# A nanobody against pyridoxine/pyridoxamine 5'-phosphate oxidase

The target, pyridoxine/pyridoxamine 5'-phosphate oxidase from the Asgard group: MNKMKEETRKLLDELMERPSSAYLATIDKNGSPSIRAVFNLRCKESFAHPAKVIKEYDKYPYSVYISTNTSSVKMKHIENNKKIALYFSIPDEGKGIMFQGEVEILDDLKFKESIWMKNWNIYYPKGYEDPDFTILKLKPKIMRGWFRGHFEYNFTD

The starting binder, a 116-residue nanobody: QVQLQESGGGLVQAGGSLRLSCAASGNDFQNYAMGWYRQAPGKEREFVAGIVGSKAKYADSVKGRFTISRDNAKNTVYLQMNSLKPEDTAVYYCAAVAVWSGTQYWGQGTQVTVSS

Predicted starting complex, target first:
């Protein structure tokens, strides 16, 4: 198992924690890609409380956590095909990474309560128990990125 | 970056009505989800109403009595409060969430007191 270079690890940390949004690609029922912005719960600036809780909950540093609506089209795609990609970028600095893997839907109510933010009632009026409140977890299998050149890493083993 | 200023609070008799306003300064008001929260003495701040685009949602305790609306031309969100009860007594806070970034903003609050 090759160790990830320190420079690459620092870049991943930055790209996973600075952008408030990530771009989630799913596969629709026709096999076509579908993409949209989602909130990146590891972003310290926008989601300080969830990001802190996530670091305590999951010691694996490369897992990504996403909140979304259960009723959304993306959830219908995921129910049929759990293969996804997530893209993170800091375009002004010419940096980006893509994670690929299979997404997990988290049903842990205690975890959902622990990451809850008051302003989220605007989207989920019933709170962390709102049936439309879904948390997704991606433990990436493959990463590909760009910063002054291409790089990649295989997380599988 | 939005600044929020509430107005319209005050003292009112039970059964009466008030209309709260929240003026938002800054760019891109249409790209904010807007809401109202309230905090009674000794209690935690609780959700009252929210509006995302044109879709309104309400806490169960205020459904049928309160109406949230927004005027994008005036950068203002409103809370029409009817059939007020003493338990509606609280400081009411305007809240915003930037749709794209998830960044959260709060107003300073306006007091509503409902006497029996």
């Amino acid at each position: 198992m090759n160790k990830m270079k320190e420079e690459t690890r620092k870049l991943l940390d930055e790209l996973m924690e600075r952008p408030s949004s990530a771009y989630l690609a799913t596969i629709d029922k026709n096999g076509s890609p579908s993409i949209r912005a989602v909130f990146n719960l590891r972003c310290k600036e926008s989601f300080a409380h969830p990001a802190k809780v996530i670091k305590e909950y999951d010691k694996y540093p490369y897992s990504v956590y996403i909140s979304t609506n259960t009723s959304s089209v993306k959830m219908k795609h995921i129910e049929n095909n759990k293969k996804i990609a997530l893209y993170f970028s800091i375009p002004d600095e010419g940096k980006g990474i893509m994670f690929q893997g299979e997404v997990e839907i988290l049903d842990d109510l205690k975890f959902k309560e622990s990451i809850w933010m008051k302003n989220w009632n605007i989207y989920y009026p019933k709170g962390y128990e709102d049936p439309d409140f879904t948390i997704l977890k991606l433990k990436p299998k493959i990463m590909r990125g760009w910063f002054r050149g291409h790089f990649e890493y295989n997380f599988t083993d | 970056q939005v600044q929020l200023q509430e107005s319209g609070g005050g003292l009112v008799q039970a059964g009466g009505s008030l209309r709260l306003s929240c003026a938002a300064s800054g760019n891109d008001f249409q790209n904010y989800a807007m809401g109202w929260y309230r905090q009674a003495p000794g209690k935690e701040r609780e959700f009252v109403a929210g509006i995302v685009g044109s879709k309104a949602k309400y806490a169960d305790s205020v459904k049928g009595r309160f109406t949230i609306s927004r005027d994008n031309a005036k950068n203002t969100v409103y809370l029409q409060m009817n059939s007020l009860k003493p338990e509606d007594t609280a400081v009411y806070y305007c809240a915003a969430v930037a749709v794209w970034s998830g960044t959260q903003y709060w107003g300073q609050g306006t007091q509503v007191t409902v006497s029996s």

Numbering is sequential along each chain and follows no antibody scheme. One side of the site is the target stretch from M117 to K126, including the helical N121, I122 and Y123. The binder meets it with framework residues Y37, F47 and W106 and with CDR residues A33, V52, K57, V97 and Q104. The other side comprises target S21, A37 and F39 in strands and S20, S46 and F47 in loops, and faces the binder's CDR3.

All structures and binding effects here are computed estimates that experiments would have to confirm. Each variant is compared with the parent, the best design so far, and its mutations carry forward only if it becomes the new parent.

## CDR3 and the target's strands and loops

The predicted outcome of W100P, in CDR3, is a less stable complex. Proline keeps the backbone hydrogen bond to target S21 but loses tryptophan's contact with target A37. The smaller nonpolar surface may be the cost, or proline may constrain the loop unfavorably.

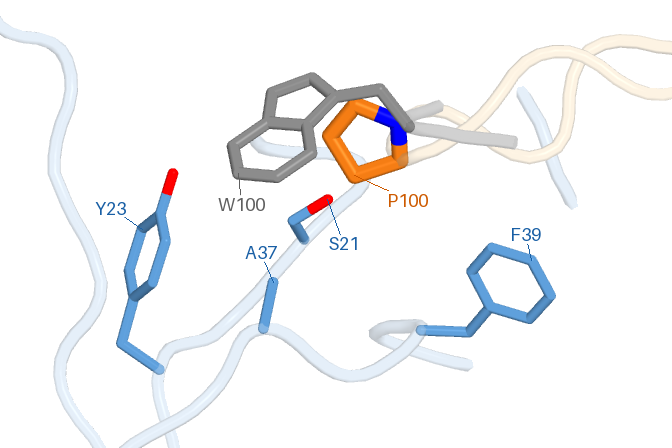
W100P is shown near target S21, Y23, A37 and F39, with the old side chain gray, the new one orange and target residues blue. Here and below, any dashes link polar atoms that lie close in one sampled model; a bond that most other predictions lack is treated as absent in the text.

From what the model says, G35N+G102R likely diminishes binding greatly. In the parent, CDR1's G35 grazes target I122, and CDR3's G102 grazes target F39, S46 and F47. The variant cannot be placed reliably on the target, so its contacts are unknown. Crowding is plausible when glycines acquire side chains, but either mutation could be responsible.

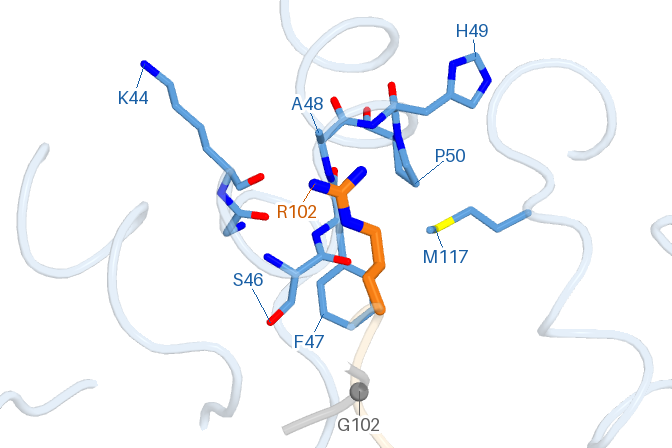
G102R is laid onto the parent's pose, near target residues including S46, F47, H49 and M117.

All told, the S101T+T103I variant is predicted to bind more strongly, and it becomes the parent. CDR3 position 101 keeps its backbone hydrogen bond to target S46 and gives up the one to S20. Where T103 only brushed target S46, isoleucine rests against both E45 and S46. The fuller packing may help, though neither mutation is tested alone.

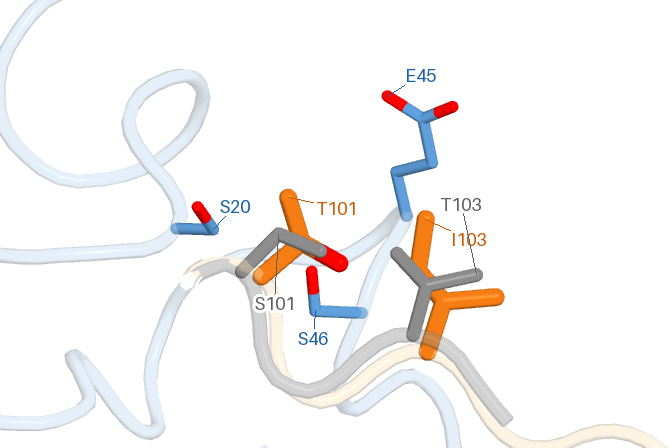
S101T+T103I is shown with target S20, E45 and S46.

The short version for Y105G is likely no change in binding, so the parent stays. This CDR3 position only skims target N119 with either residue, suggesting that the ring contributes little. Elsewhere, binder Q104 gains a hydrogen bond to target N119, while binder E44 loses its salt bridge to target K118.

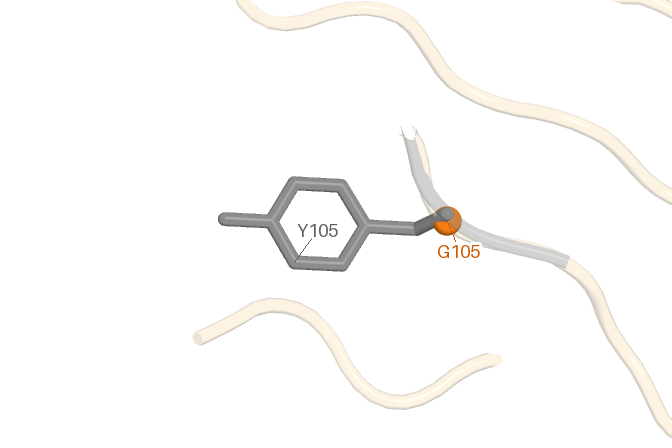
Y105G is shown, with no target residue close enough to be drawn.

## The CDRs along the target's helix and loops

The A33D variant shows improved predicted binding and becomes the parent. Alanine at this CDR1 position lies against target Y123, and aspartate keeps that contact while adding a hydrogen bond to it. A carboxylate is a good acceptor for a tyrosine hydroxyl, which plausibly explains the gain.

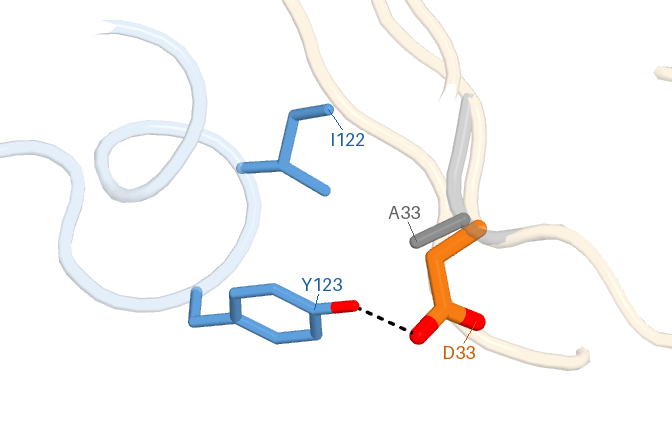
A33D is shown with target I122 and Y123.

G102Q destabilizes the modelled complex. Glutamine presses against target F39 and F47, which glycine hardly reached, but binder W100 loses its backbone hydrogen bond to target S21 and binder I103 comes away from target S46. Fitting a side chain here seems to disturb its CDR3 neighbors.

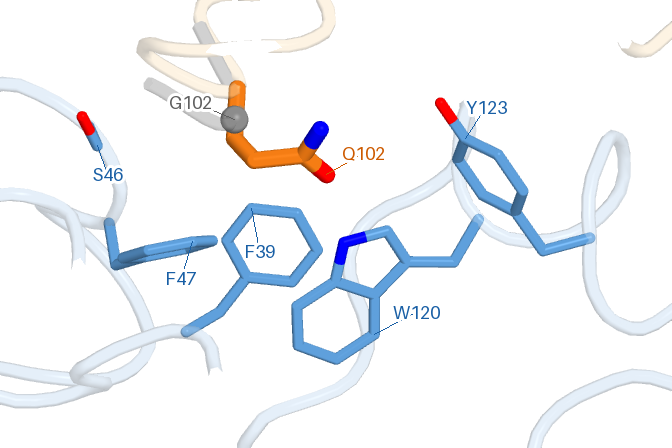
G102Q is shown with target F39, S46, F47, W120 and Y123.

According to the model, G50A+T101S likely has little effect on binding, and neither mutation is kept. Alanine in CDR2 meets target I122 more fully than glycine did, while S101 retains the backbone bond to target S46 without threonine's contact with S20. Binder F47 loses target I122 and binder V97 loses target N119, so gains and losses may cancel.

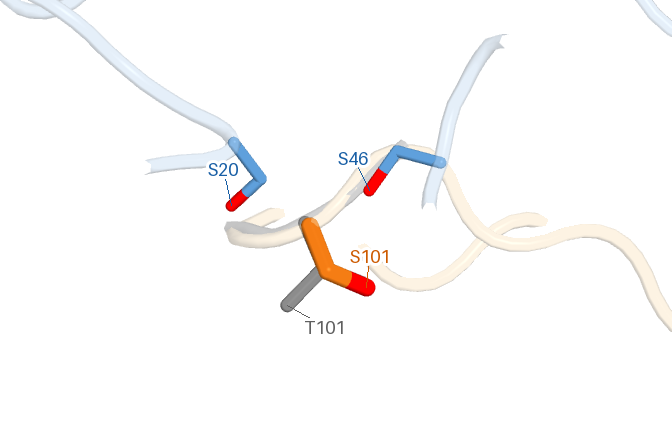
T101S is shown with target S20 and S46.

On balance, the Q104F+Y105H variant is expected to bind more strongly, and it becomes the parent. In CDR3, Q104 touched target M117 and N119, whereas phenylalanine contacts only N119, and H105 has no lasting target contact. Binder W100 picks up target A37, but binder D33 packs less against target Y123 and binder Y37 loses its hold on target K118. These contacts do not readily explain the gain or assign it to either mutation.

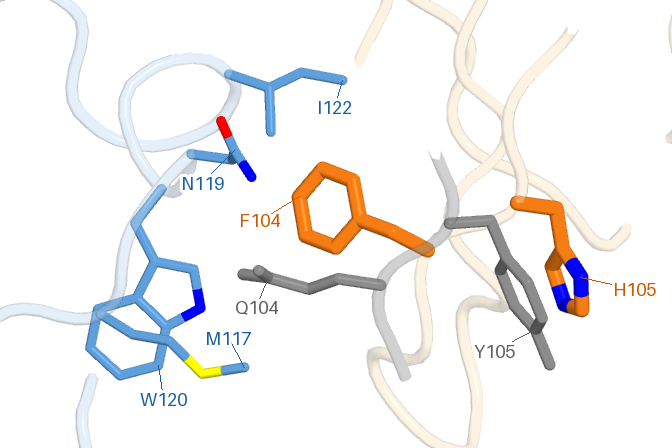
Q104F+Y105H is shown with target M117, N119, W120 and I122.

## CDR3 opposite target F39 and F47

In short, G102D likely means much worse binding. Aspartate forms a backbone-to-backbone hydrogen bond with target S46, contacts target F47, M117 and W120, and hydrogen-bonds to W120. Binder W100 gains packing along the target's strands but loses its bond to S21, while binder V97 and T101 lose target Y123 and S20, respectively. Rearranging the loop and placing a charge among nonpolar groups may outweigh the added contacts.

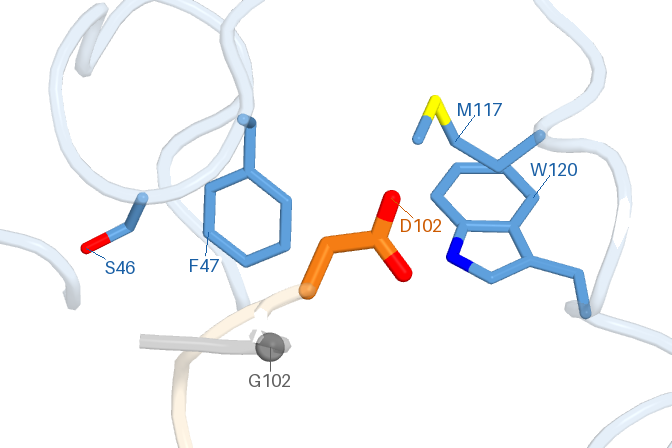
G102D is shown with target S46, F47, M117 and W120, with the parent laid onto the new pose.

The G102T+I103V variant shows reduced predicted binding. Threonine reaches target F39, F47 and Y123, but the shorter valine loses isoleucine's contact with target S46. Either change could matter, although the result fits a preference for glycine at 102.

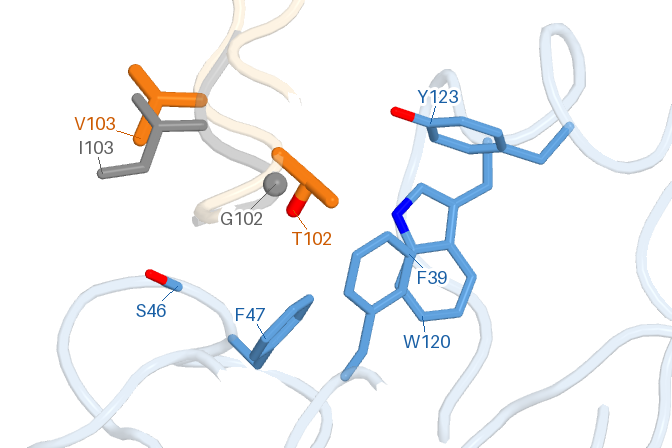
G102T+I103V is shown with target F39, S46, F47, W120 and Y123.

The computed outcome of G102S+F104L is a far less stable complex. Serine contacts target F39 and F47 and hydrogen-bonds to target N119, which leucine touches as phenylalanine did. Binder Y37 shifts from target N119 to K118, and binder V52 loses target I122. Even a small side chain at 102 may be disruptive, though leucine's share is unresolved.

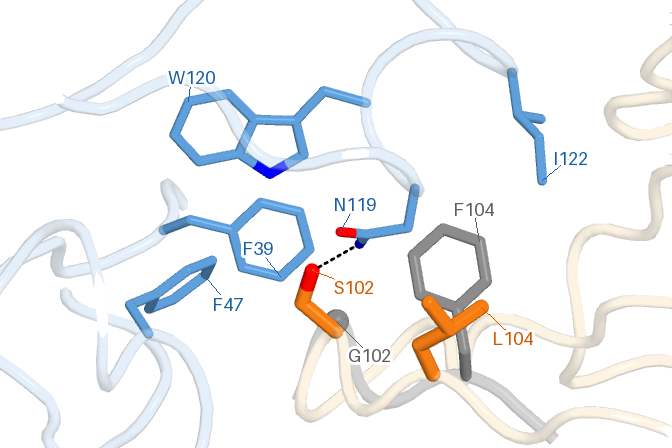
G102S+F104L is shown with target F39, F47, N119, W120 and I122.

## Target Y123 and the edges of the interface

From what the model says, D33T+A98I likely diminishes binding. Threonine sits against target I122 and lacks aspartate's hydrogen bond to target Y123, and binder V97 also loses Y123. CDR3 position 98 makes no consistent target contact before or after. Weaker engagement of Y123 is a reasonable explanation, but I98 could contribute indirectly.

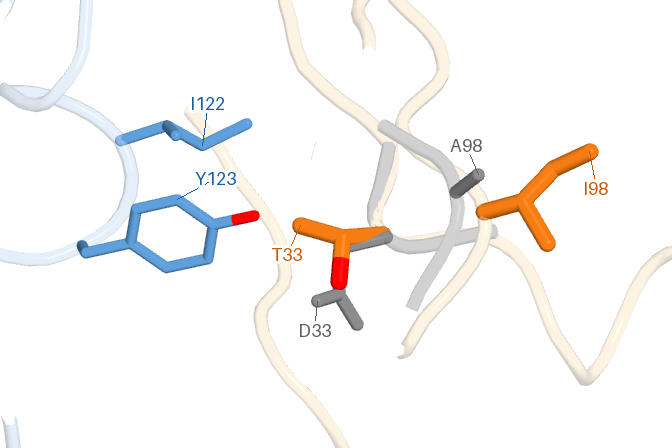
D33T+A98I is shown with target I122 and Y123.

All told, the K55E+I103K variant is predicted to bind about as well as the parent, which stays. The charge reversal in CDR2 falls at a position that engages the target in neither design. Lysine at 103 gives up the contact with target S46, suggesting that this contact is dispensable.

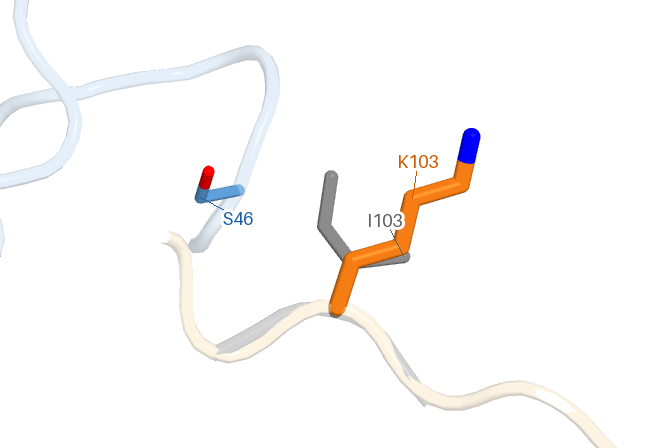
I103K is shown with target S46.

## CDR3 between the target's aromatic residues and N119

The short version for G102E+F104T is likely much worse binding. Glutamate lies against target F39 and F47, while threonine keeps the contact with target N119 and adds a hydrogen bond. Binder W100 loses its bond to target S21, and binder Y37 shifts toward target K118. A carboxylate is generally a poor partner for aromatic faces, though the pair does not isolate that effect.

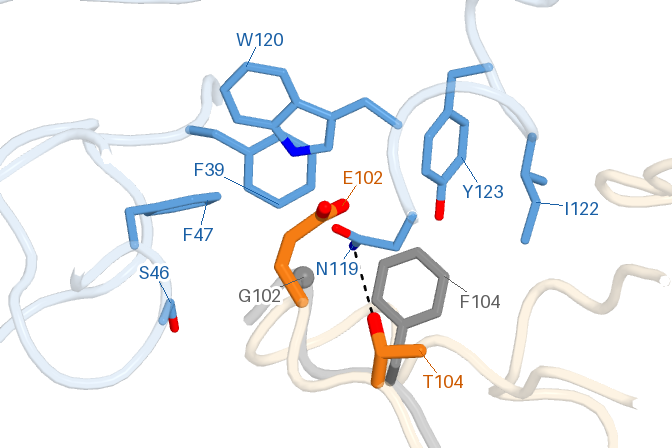
G102E+F104T is shown with target residues including F39, F47, N119 and Y123.

The G102M variant shows sharply reduced binding in the model. Methionine nestles against target F39, F47 and Y123, normally a good chemical match. However, binder I103 loses target S46, and the framework's D60 loses a salt bridge to target K126. Charge alone therefore cannot explain the pattern at 102, and limited room or a backbone shape suited to glycine seems more likely.

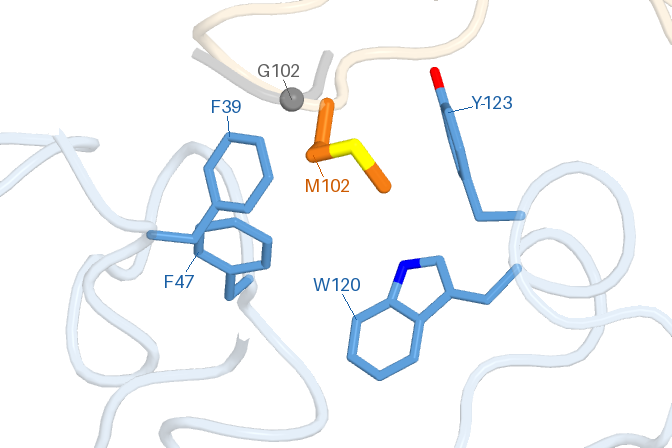
G102M is shown with target F39, F47, W120 and Y123.

T101N+F104P leaves the predicted stability of the complex about unchanged, and the parent stays. Asparagine keeps the backbone bond to target S46 but drops the contact with S20, and proline still touches target N119. Binder W100 loses its bond to target S21 here too, so that loss need not be costly by itself.

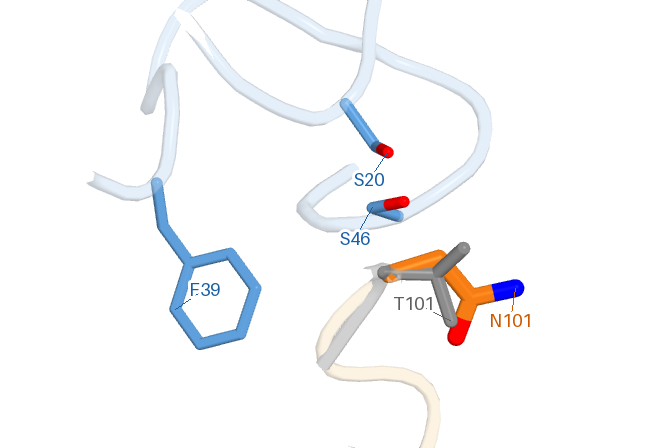
T101N is shown with target S20, F39 and S46.

The model suggests that V97D+W100L weakens binding. Valine touched target Y123, whereas aspartate contacts and hydrogen-bonds to both N119 and Y123. Leucine trades tryptophan's contacts with target S20, S21 and A37 for packing against F39 and a backbone bond to S46. Stripping water from the aspartate or losing the large ring could each account for the decline.

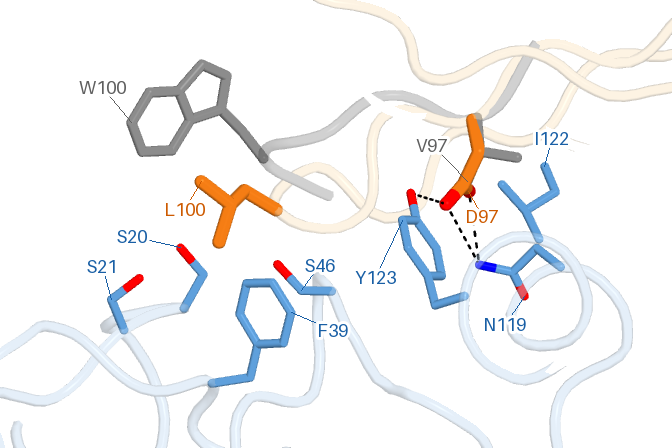
V97D+W100L is shown with target residues including S21, F39, N119 and Y123, with the parent laid onto the new pose.

Overall, the F104V variant is expected to bind much like the parent and is not kept. Valine preserves the contact with target N119, suggesting that an aromatic ring is unnecessary. Binder D33 and Y37 gain contacts with target Y123 and K118, respectively, perhaps offsetting losses at binder V52 and W100.

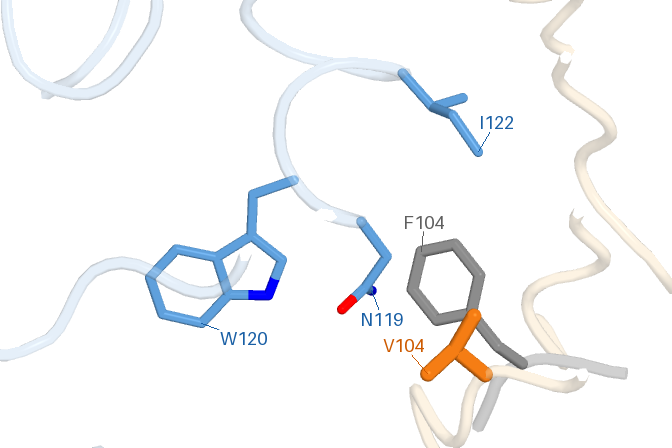
F104V is shown with target N119, W120 and I122.

## The whole interface

The best design is A33D+S101T+T103I+Q104F+Y105H. It is predicted to bind far better than the starting nanobody, with a confidently modelled interface.

Its sequence: QVQLQESGGGLVQAGGSLRLSCAASGNDFQNYDMGWYRQAPGKEREFVAGIVGSKAKYADSVKGRFTISRDNAKNTVYLQMNSLKPEDTAVYYCAAVAVWTGIFHWGQGTQVTVSS

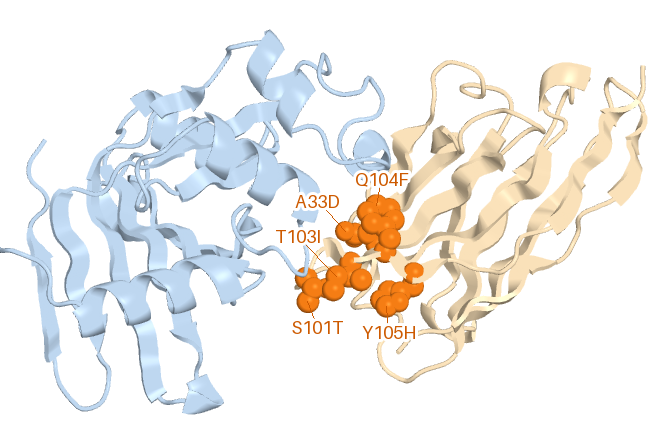
The final complex is shown with the target pale blue, the binder pale orange and the side chains that differ from the start as orange spheres.

The predictions favor a binder that surrounds target Y123, with aspartate at 33 as a hydrogen-bond partner, nonpolar V52 and V97 alongside, and K57 bonding to the target backbone. Binder Y37, F47 and W106 supply aromatic packing against the target stretch from N119 to P125, and binder D60 pairs with target K126, although no variant tests these framework positions.

In CDR3, the predictions favor tryptophan at 100, against the target's strands, and glycine at 102, opposite target F39 and F47. Position 101 bonds to target S46 through its backbone and appears to accept several small polar residues. Position 103 also seems tolerant, and either phenylalanine or valine serves at 104. The changes to avoid are proline at 100, the pairs that replace D33 or V97 and W100, and above all a side chain at 102, where every variant tried has weaker predicted binding even when it adds contacts.